The target is the beta-lactamase-inhibitor-like PepSY-like domain-containing protein from Selenomonadaceae.

Target sequence: MKREMILMKKWIPSLAVGAALTMSTTICAAAVPSSALVAGGIEYGASADYVQQVYGTPTEVETKHHSLWNGEVTEYEYGDSFELKFVDGYVRHIEISRHNGIKTAAGIEVGSTLDAVKVAYGEPDKIRGDKYIYYCDEDKSIGLVFEIENNKVDEIEMGYLD

Starting minibinder: QRLSLEEIGKNILGILAAPAGMPDDELERMVREVLEKVKDAKSPEEYFRLTREYGKEYVAEFEARRRAAQ

Predicted structure:
Amino acid sequence: MKREMILMKKWIPSLAVGAALTMSTTICAAAVPSSALVAGGIEYGASADYVQQVYGTPTEVETKHHSLWNGEVTEYEYGDSFELKFVDGYVRHIEISRHNGIKTAAGIEVGSTLDAVKVAYGEPDKIRGDKYIYYCDEDKSIGLVFEIENNKVDEIEMGYLD
Amino acid sequence: QRLSLEEIGKNILGILAAPAGMPDDELERMVREVLEKVKDAKSPEEYFRLTREYGKEYVAEFEARRRAAQ
Repeated sequence: MKREMILMKKWIPSLAVGAALTMSTTICAAAVPSSALVAGGIEYGASADYVQQVYGTPTEVETKHHSLWNGEVTEYEYGDSFELKFVDGYVRHIEISRHNGIKTAAGIEVGSTLDAVKVAYGEPDKIRGDKYIYYCDEDKSIGLVFEIENNKVDEIEMGYLD
Repeated sequence: QRLSLEEIGKNILGILAAPAGMPDDELERMVREVLEKVKDAKSPEEYFRLTREYGKEYVAEFEARRRAAQ
């Protein structure tokens, strides 16, 4: 199935991606659609009831005040590798911190190379230390983050950013 | 595009296996065996529940084998 975007050049998953970007007079910044904020069948905005229907009772549950999100946050942790944070009962942050087979919508997982990330998502909007950041919104409050160690993804976060 | 039940099942099992540090080849065996057992589930809810149950059993047996080998 073709993926076409109006007017704009999109990521081209081929050996010629870099050449195509160089030939373009307009470089589309990596903009992650909100539909890409999904992991393990759980999307940004999913209910806590649905999460438990799929994954069952969390290994750990914690509720805390989150100063940056100015509210109560409930965290579910599954198997030390898959963490979901809820605001008002809805998923607002997803974290994958171990190689457990969970992939982003574009097929990136813990253990993927940085090159694979860039093929899938383009150049990051911002690099901060080991974090390669792709924003979904103009306020830079929601996005997709890859932590890179030894040229490979060590952690994936999506949703509300810190 | 939503993930298939099979893809979600693989993710459930990968999450269950990660704390045990299960090697990739063992995880592939676990996925094959568990998903075969649950392929005829009557609903998504039953599919997920049985996948979790059989997955937990498999992981527990794997950990017991590893402990016995120490």

All structures and outcomes here are model predictions, and none has been tested by experiment.

The first design makes the substitution E63K in binder helix 3, where E63 has no lasting contact with the target. With E63K in place, the binder is predicted to bind better. K63 also stays off the interface, so contacts do not explain the gain, though the charge reversal may matter. This becomes the working design.

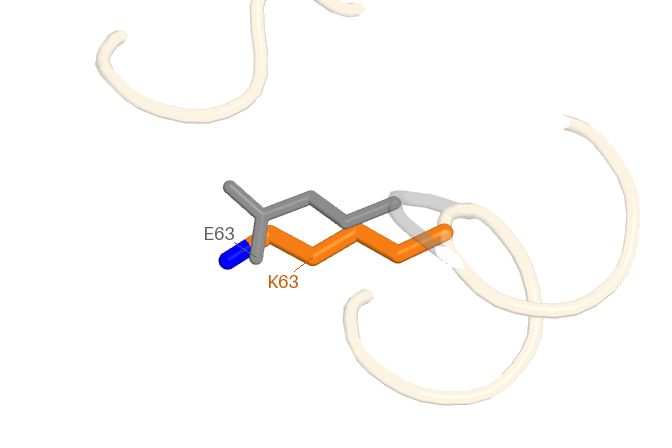
E63K, with the old side chain gray and the new one orange; target residues, blue in close-ups, are too distant to appear here. Throughout, dashed lines are the polar contacts of just the one model drawn; some don't hold up in repeat predictions, and the text doesn't count them.

I8Q replaces a binder isoleucine in helix 1 that rests against target G41. In its presence, modelled binding appears greatly diminished. The model cannot place this binder with confidence; a polar amide may be a poor substitute for a hydrocarbon lying against the glycine loop. The working design keeps I8.

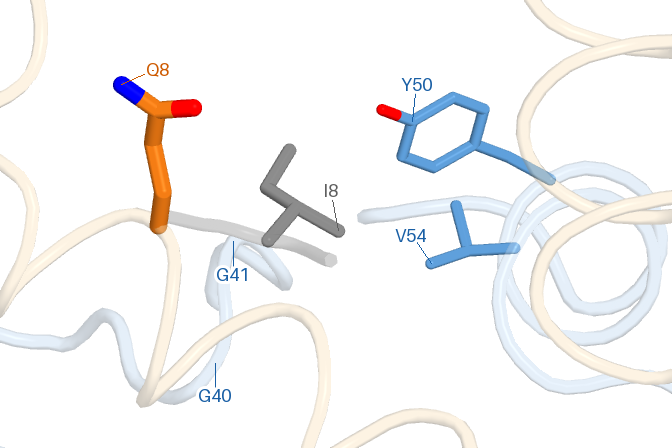
I8Q, overlaid on the earlier pose, with target G40, G41, Y50 and V54.

The next design pairs I15L with R52L. Binder I15, in helix 1, sits among target Y55, Y78, F82 and I102. Binder R52, in helix 3, hydrogen-bonds to the backbone of target Q53 and V54 and lies against Y55 and G56. The pair is predicted to be affinity-reducing. L15 keeps the same neighbours and adds target N100, but L52 loses its hold. Nearby contacts shift, with binder N11 gaining a hydrogen bond to target Y55. The lost arginine hydrogen bonds are a plausible cause, though neither substitution is tested alone. Both are dropped.

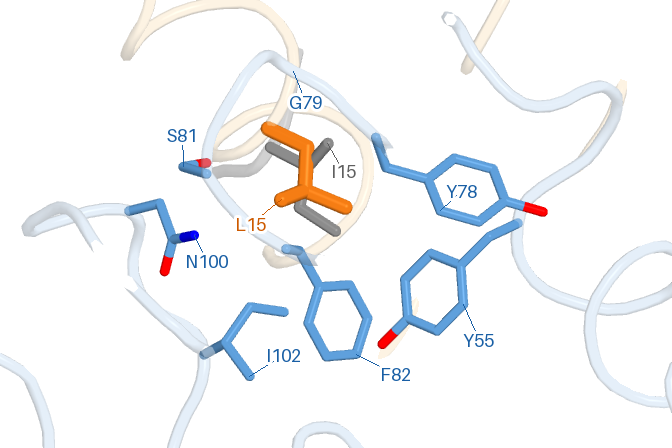
I15L among target Y55, Y78, F82, N100 and I102.

N11Q lengthens a binder side chain in helix 1 that fits against target G40 and I102. The variant is expected to leave the binder far less able to bind. No reliable bound arrangement emerges. Because the amide is retained, the extra length seems the likely problem, and N11 stays.

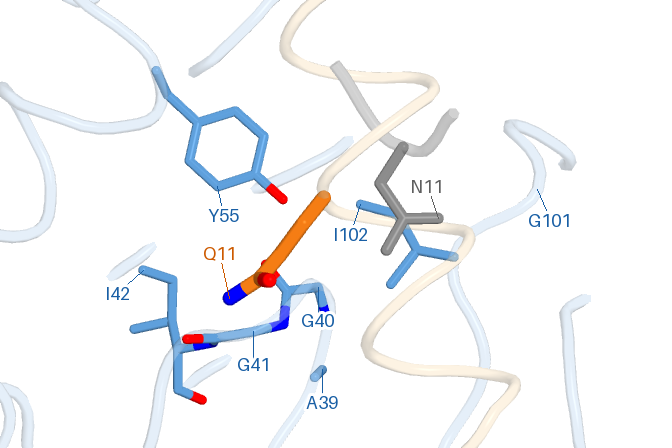
N11Q, overlaid on the earlier pose, with target G40, G41, Y55 and I102.

N11H changes the same binder position beside target G40 and I102, while E45V replaces a helix 3 glutamate that touches target Q53. From what the model says, the pair likely diminishes binding severely. The binder's placement is too uncertain to give contacts. A ring may fit poorly at position 11, but E45V could also contribute. Neither is kept.

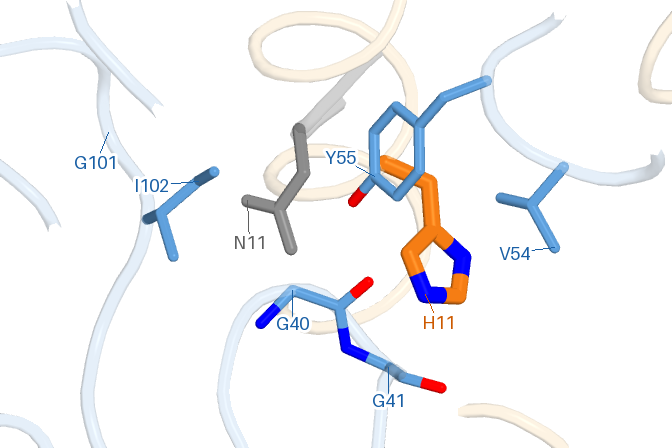
N11H, overlaid on the earlier pose, with target G40, Y55, G101 and I102.

N11L puts a hydrophobic side chain where the binder's asparagine meets target G40 and I102. As computed, it is a large loss for binding. L11 keeps both contacts and adds target G101, but binder L3 and I8 come away from the target's G40–G41 loop. Together with the glutamine and histidine designs, this suggests that the site needs asparagine's compact, polar shape. N11 is retained.

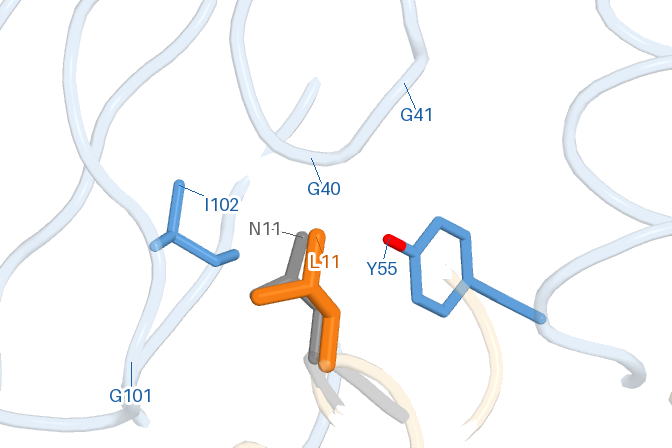
N11L beside target G40, G41, G101 and I102.

L3H and R52S come together. L3, in the binder's N-terminal loop, lies on target G40 and G41, and R52 hydrogen-bonds to the target backbone at Q53 and V54. With both in place, the binder is predicted to bind worse. Neither H3 nor S52 holds a stable contact, and binder I12 loses target V54. Serine is probably too short to replace arginine's bonds, although the two effects cannot be separated. The working design is unchanged.

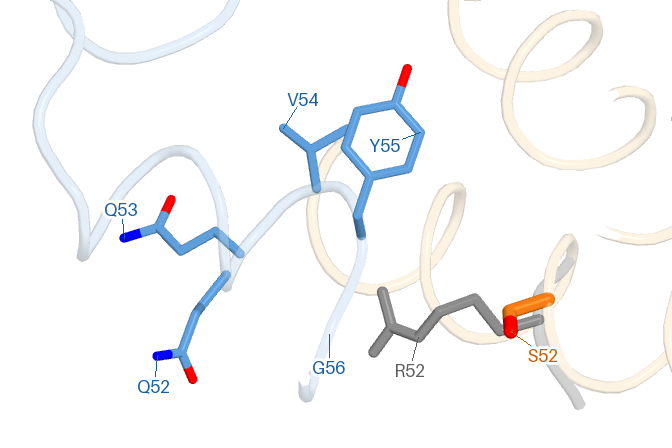
R52S with target Q53, V54, Y55 and G56.

I8V and I12V each trim a carbon from binder helix 1, where I8 touches target G41 and I12 touches target V54 and Y55. In their presence, computed binding appears diminished. V8 only grazes target G40, G41 and V54, V12 keeps just Y55, and binder L3 loses target G40. The shorter side chains seem to leave the interface loosely filled, so both isoleucines stay.

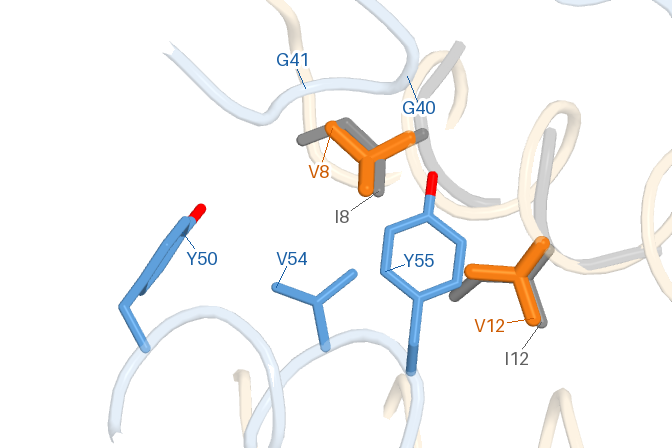
I8V and I12V with target G40, G41, V54 and Y55.

R2P and L3H both alter the binder's N-terminal loop, where R2 has no persistent target contact and L3 covers target G40 and G41. The pair is classed as affinity-enhancing in the prediction. P2 remains off the target and H3 touches only G41, so the contacts offer no explanation. Proline may stiffen the loop, but its effect is not isolated. Both substitutions enter the working design.

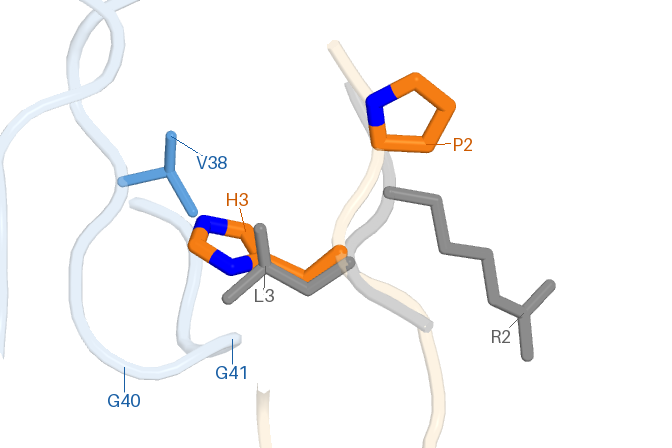
R2P and L3H with target V38, G40 and G41.

H3L restores the binder's leucine where histidine touches target G41, and P19A replaces a helix 1 proline that rests on target G79. This variant is expected to leave the binder better able to bind. L3 now lies against target G40, while A19 only brushes G79 and D80. Leucine may suit the glycine loop, and alanine may relax the helix; either could account for the gain. The working design now carries R2P, P19A and E63K.

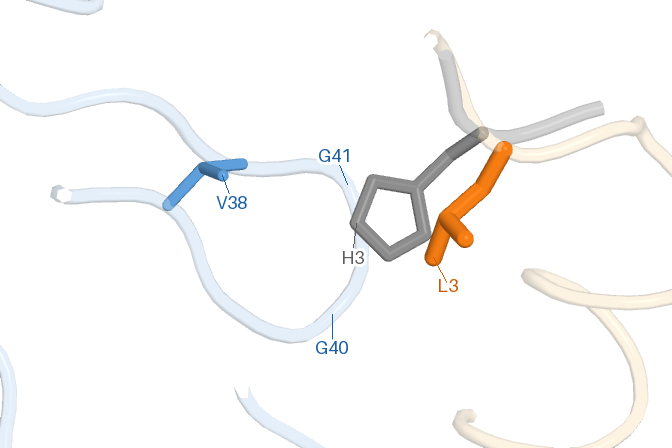
H3L with target V38, G40 and G41.

A18M is combined with F48L. Binder A18, in helix 1, makes a backbone hydrogen bond to target R98 and touches N100, while binder F48, in helix 3, leans on target V54. According to the model, the pair likely diminishes binding. M18 touches target R98 and H99 without the hydrogen bond. L48 still reaches V54, but binder I8, I12 and E45 lose contacts as N11 and I15 gain others. The size changes may shift how the helices sit, and neither is carried forward.

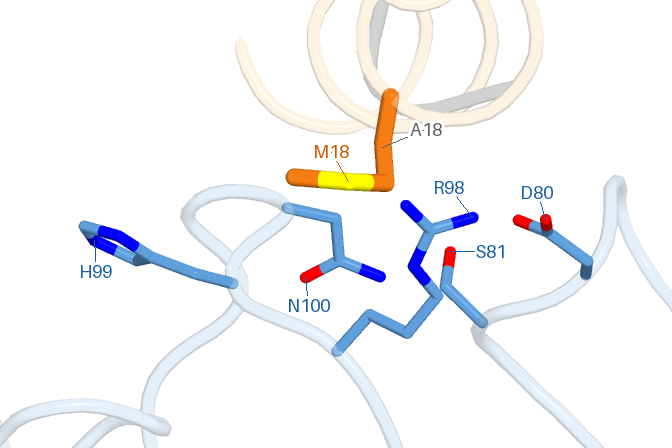
A18M near target R98, H99 and N100.

I15T puts a smaller, polar residue where the binder meets target Y55, Y78, F82 and I102. In the prediction, it is close to a non-event for binding. T15 keeps only Y78 and F82, but binder A19 settles against target G79 and binder D24 hydrogen-bonds to target H99. These gains may offset the lost packing. The working design keeps I15.

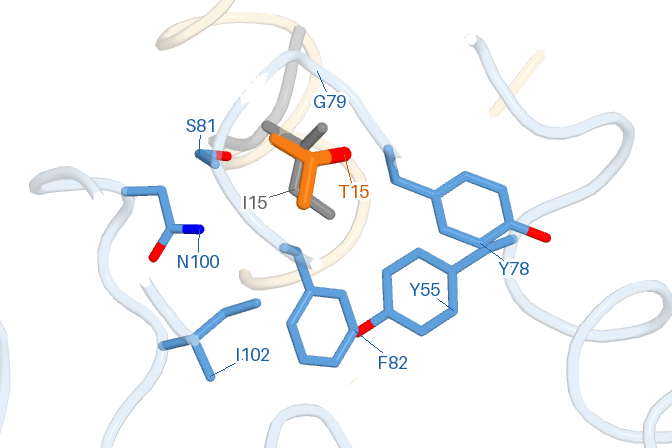
I15T among target Y55, Y78, F82 and I102.

A18R and R52F change binder residues that both make hydrogen bonds, A18 to target R98 and R52 to the backbone of target Q53 and V54. With these in place, the binder is predicted to bind far worse. The model finds no dependable docking. Phenylalanine cannot supply arginine's side-chain hydrogen bonds, and R18 would bring bulk and positive charge near target R98, so either could be responsible. Both are discarded.

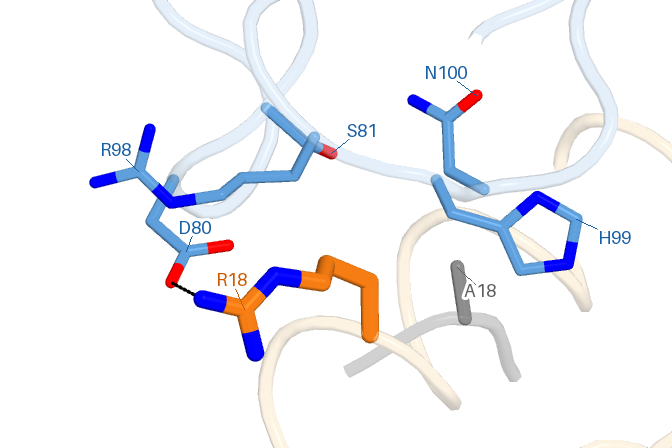
A18R near target D80, R98, H99 and N100.

I15Y brings an aromatic ring to the binder position facing target Y55, Y78, F82 and I102. In its presence, modelled binding appears essentially unaffected. Y15 keeps Y55 and Y78 and trades F82 and I102 for G79. As with threonine, the patch seems able to accommodate a different shape without rewarding it. I15 stays.

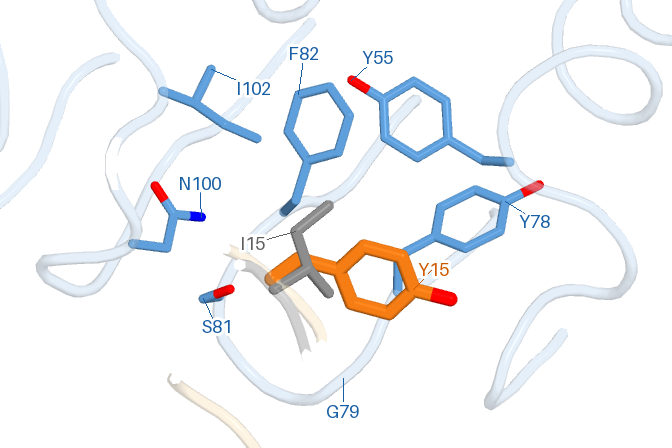
I15Y among target Y55, Y78, G79 and F82.

A18Q and F48I replace the binder alanine that contacts target R98 and N100 and the phenylalanine on target V54. The pair is predicted to be strongly affinity-reducing. Both new residues keep those neighbours, but the backbone hydrogen bond to R98 disappears. Binder I8, I12 and E45 lose target G41, V54 and Q53 respectively, although binder N11 gains a hydrogen bond to target Y55. The resemblance to A18M with F48L suggests that enlarging position 18, shrinking position 48, or both, unseats the binder. Neither is kept.

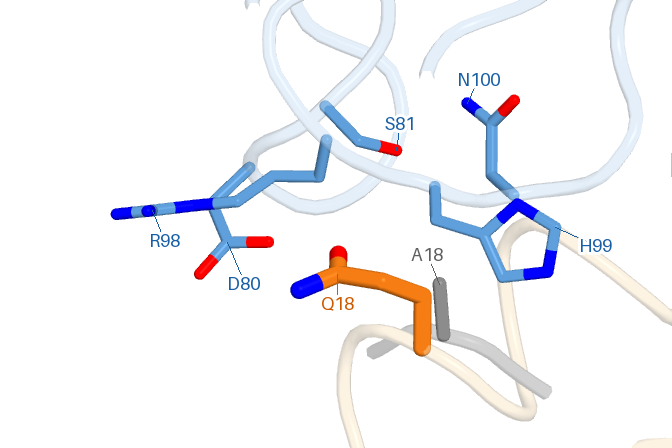
A18Q near target R98, H99 and N100.

E45P replaces the binder glutamate in helix 3 that touches target Q53. From what the model says, it likely has little effect on binding. P45 touches Q53 as well, suggesting that this contact does not need a negative charge. The working design keeps E45.

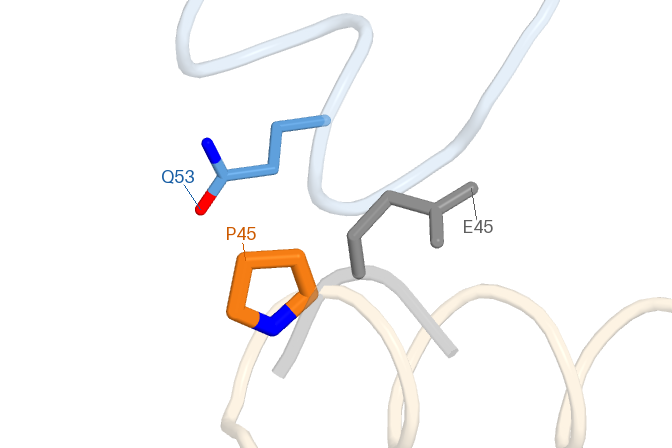
E45P beside target Q53.

The best design overall is the working design with R2P, P19A and E63K. It is predicted to bind far better than the starting minibinder, and its interface is modelled with confidence.

Final sequence: QPLSLEEIGKNILGILAAAAGMPDDELERMVREVLEKVKDAKSPEEYFRLTREYGKEYVAEFKARRRAAQ

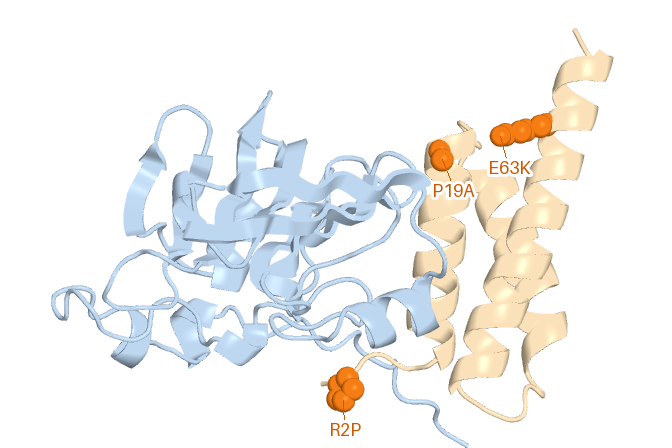
The final complex, with the target pale blue, the binder pale orange, and the side chains from R2P, P19A and E63K as orange spheres.

The predictions favor a binder that fits closely against the target's G40–G41 loop and its helix at V54 and Y55. Binder L3, I8, I12 and F48 supply hydrophobic packing there, with a compact asparagine at position 11 between target G40 and I102. They also favor arginine at binder position 52, to reach the backbone of target Q53 and V54, and alanine at 18, with its backbone hydrogen bond to target R98. The evidence for positions 3, 12, 18, 48 and 52 comes only from paired substitutions.

Binder position 15 faces the target's aromatic patch yet tolerates threonine or tyrosine, and position 45 tolerates proline. The predicted gains come from changes at the edge of the interface or away from it. The changes to avoid are glutamine at 8, shortening 8 and 12 together, larger residues at 11, added bulk at 18 combined with a smaller residue at 48, and losing the arginine at 52.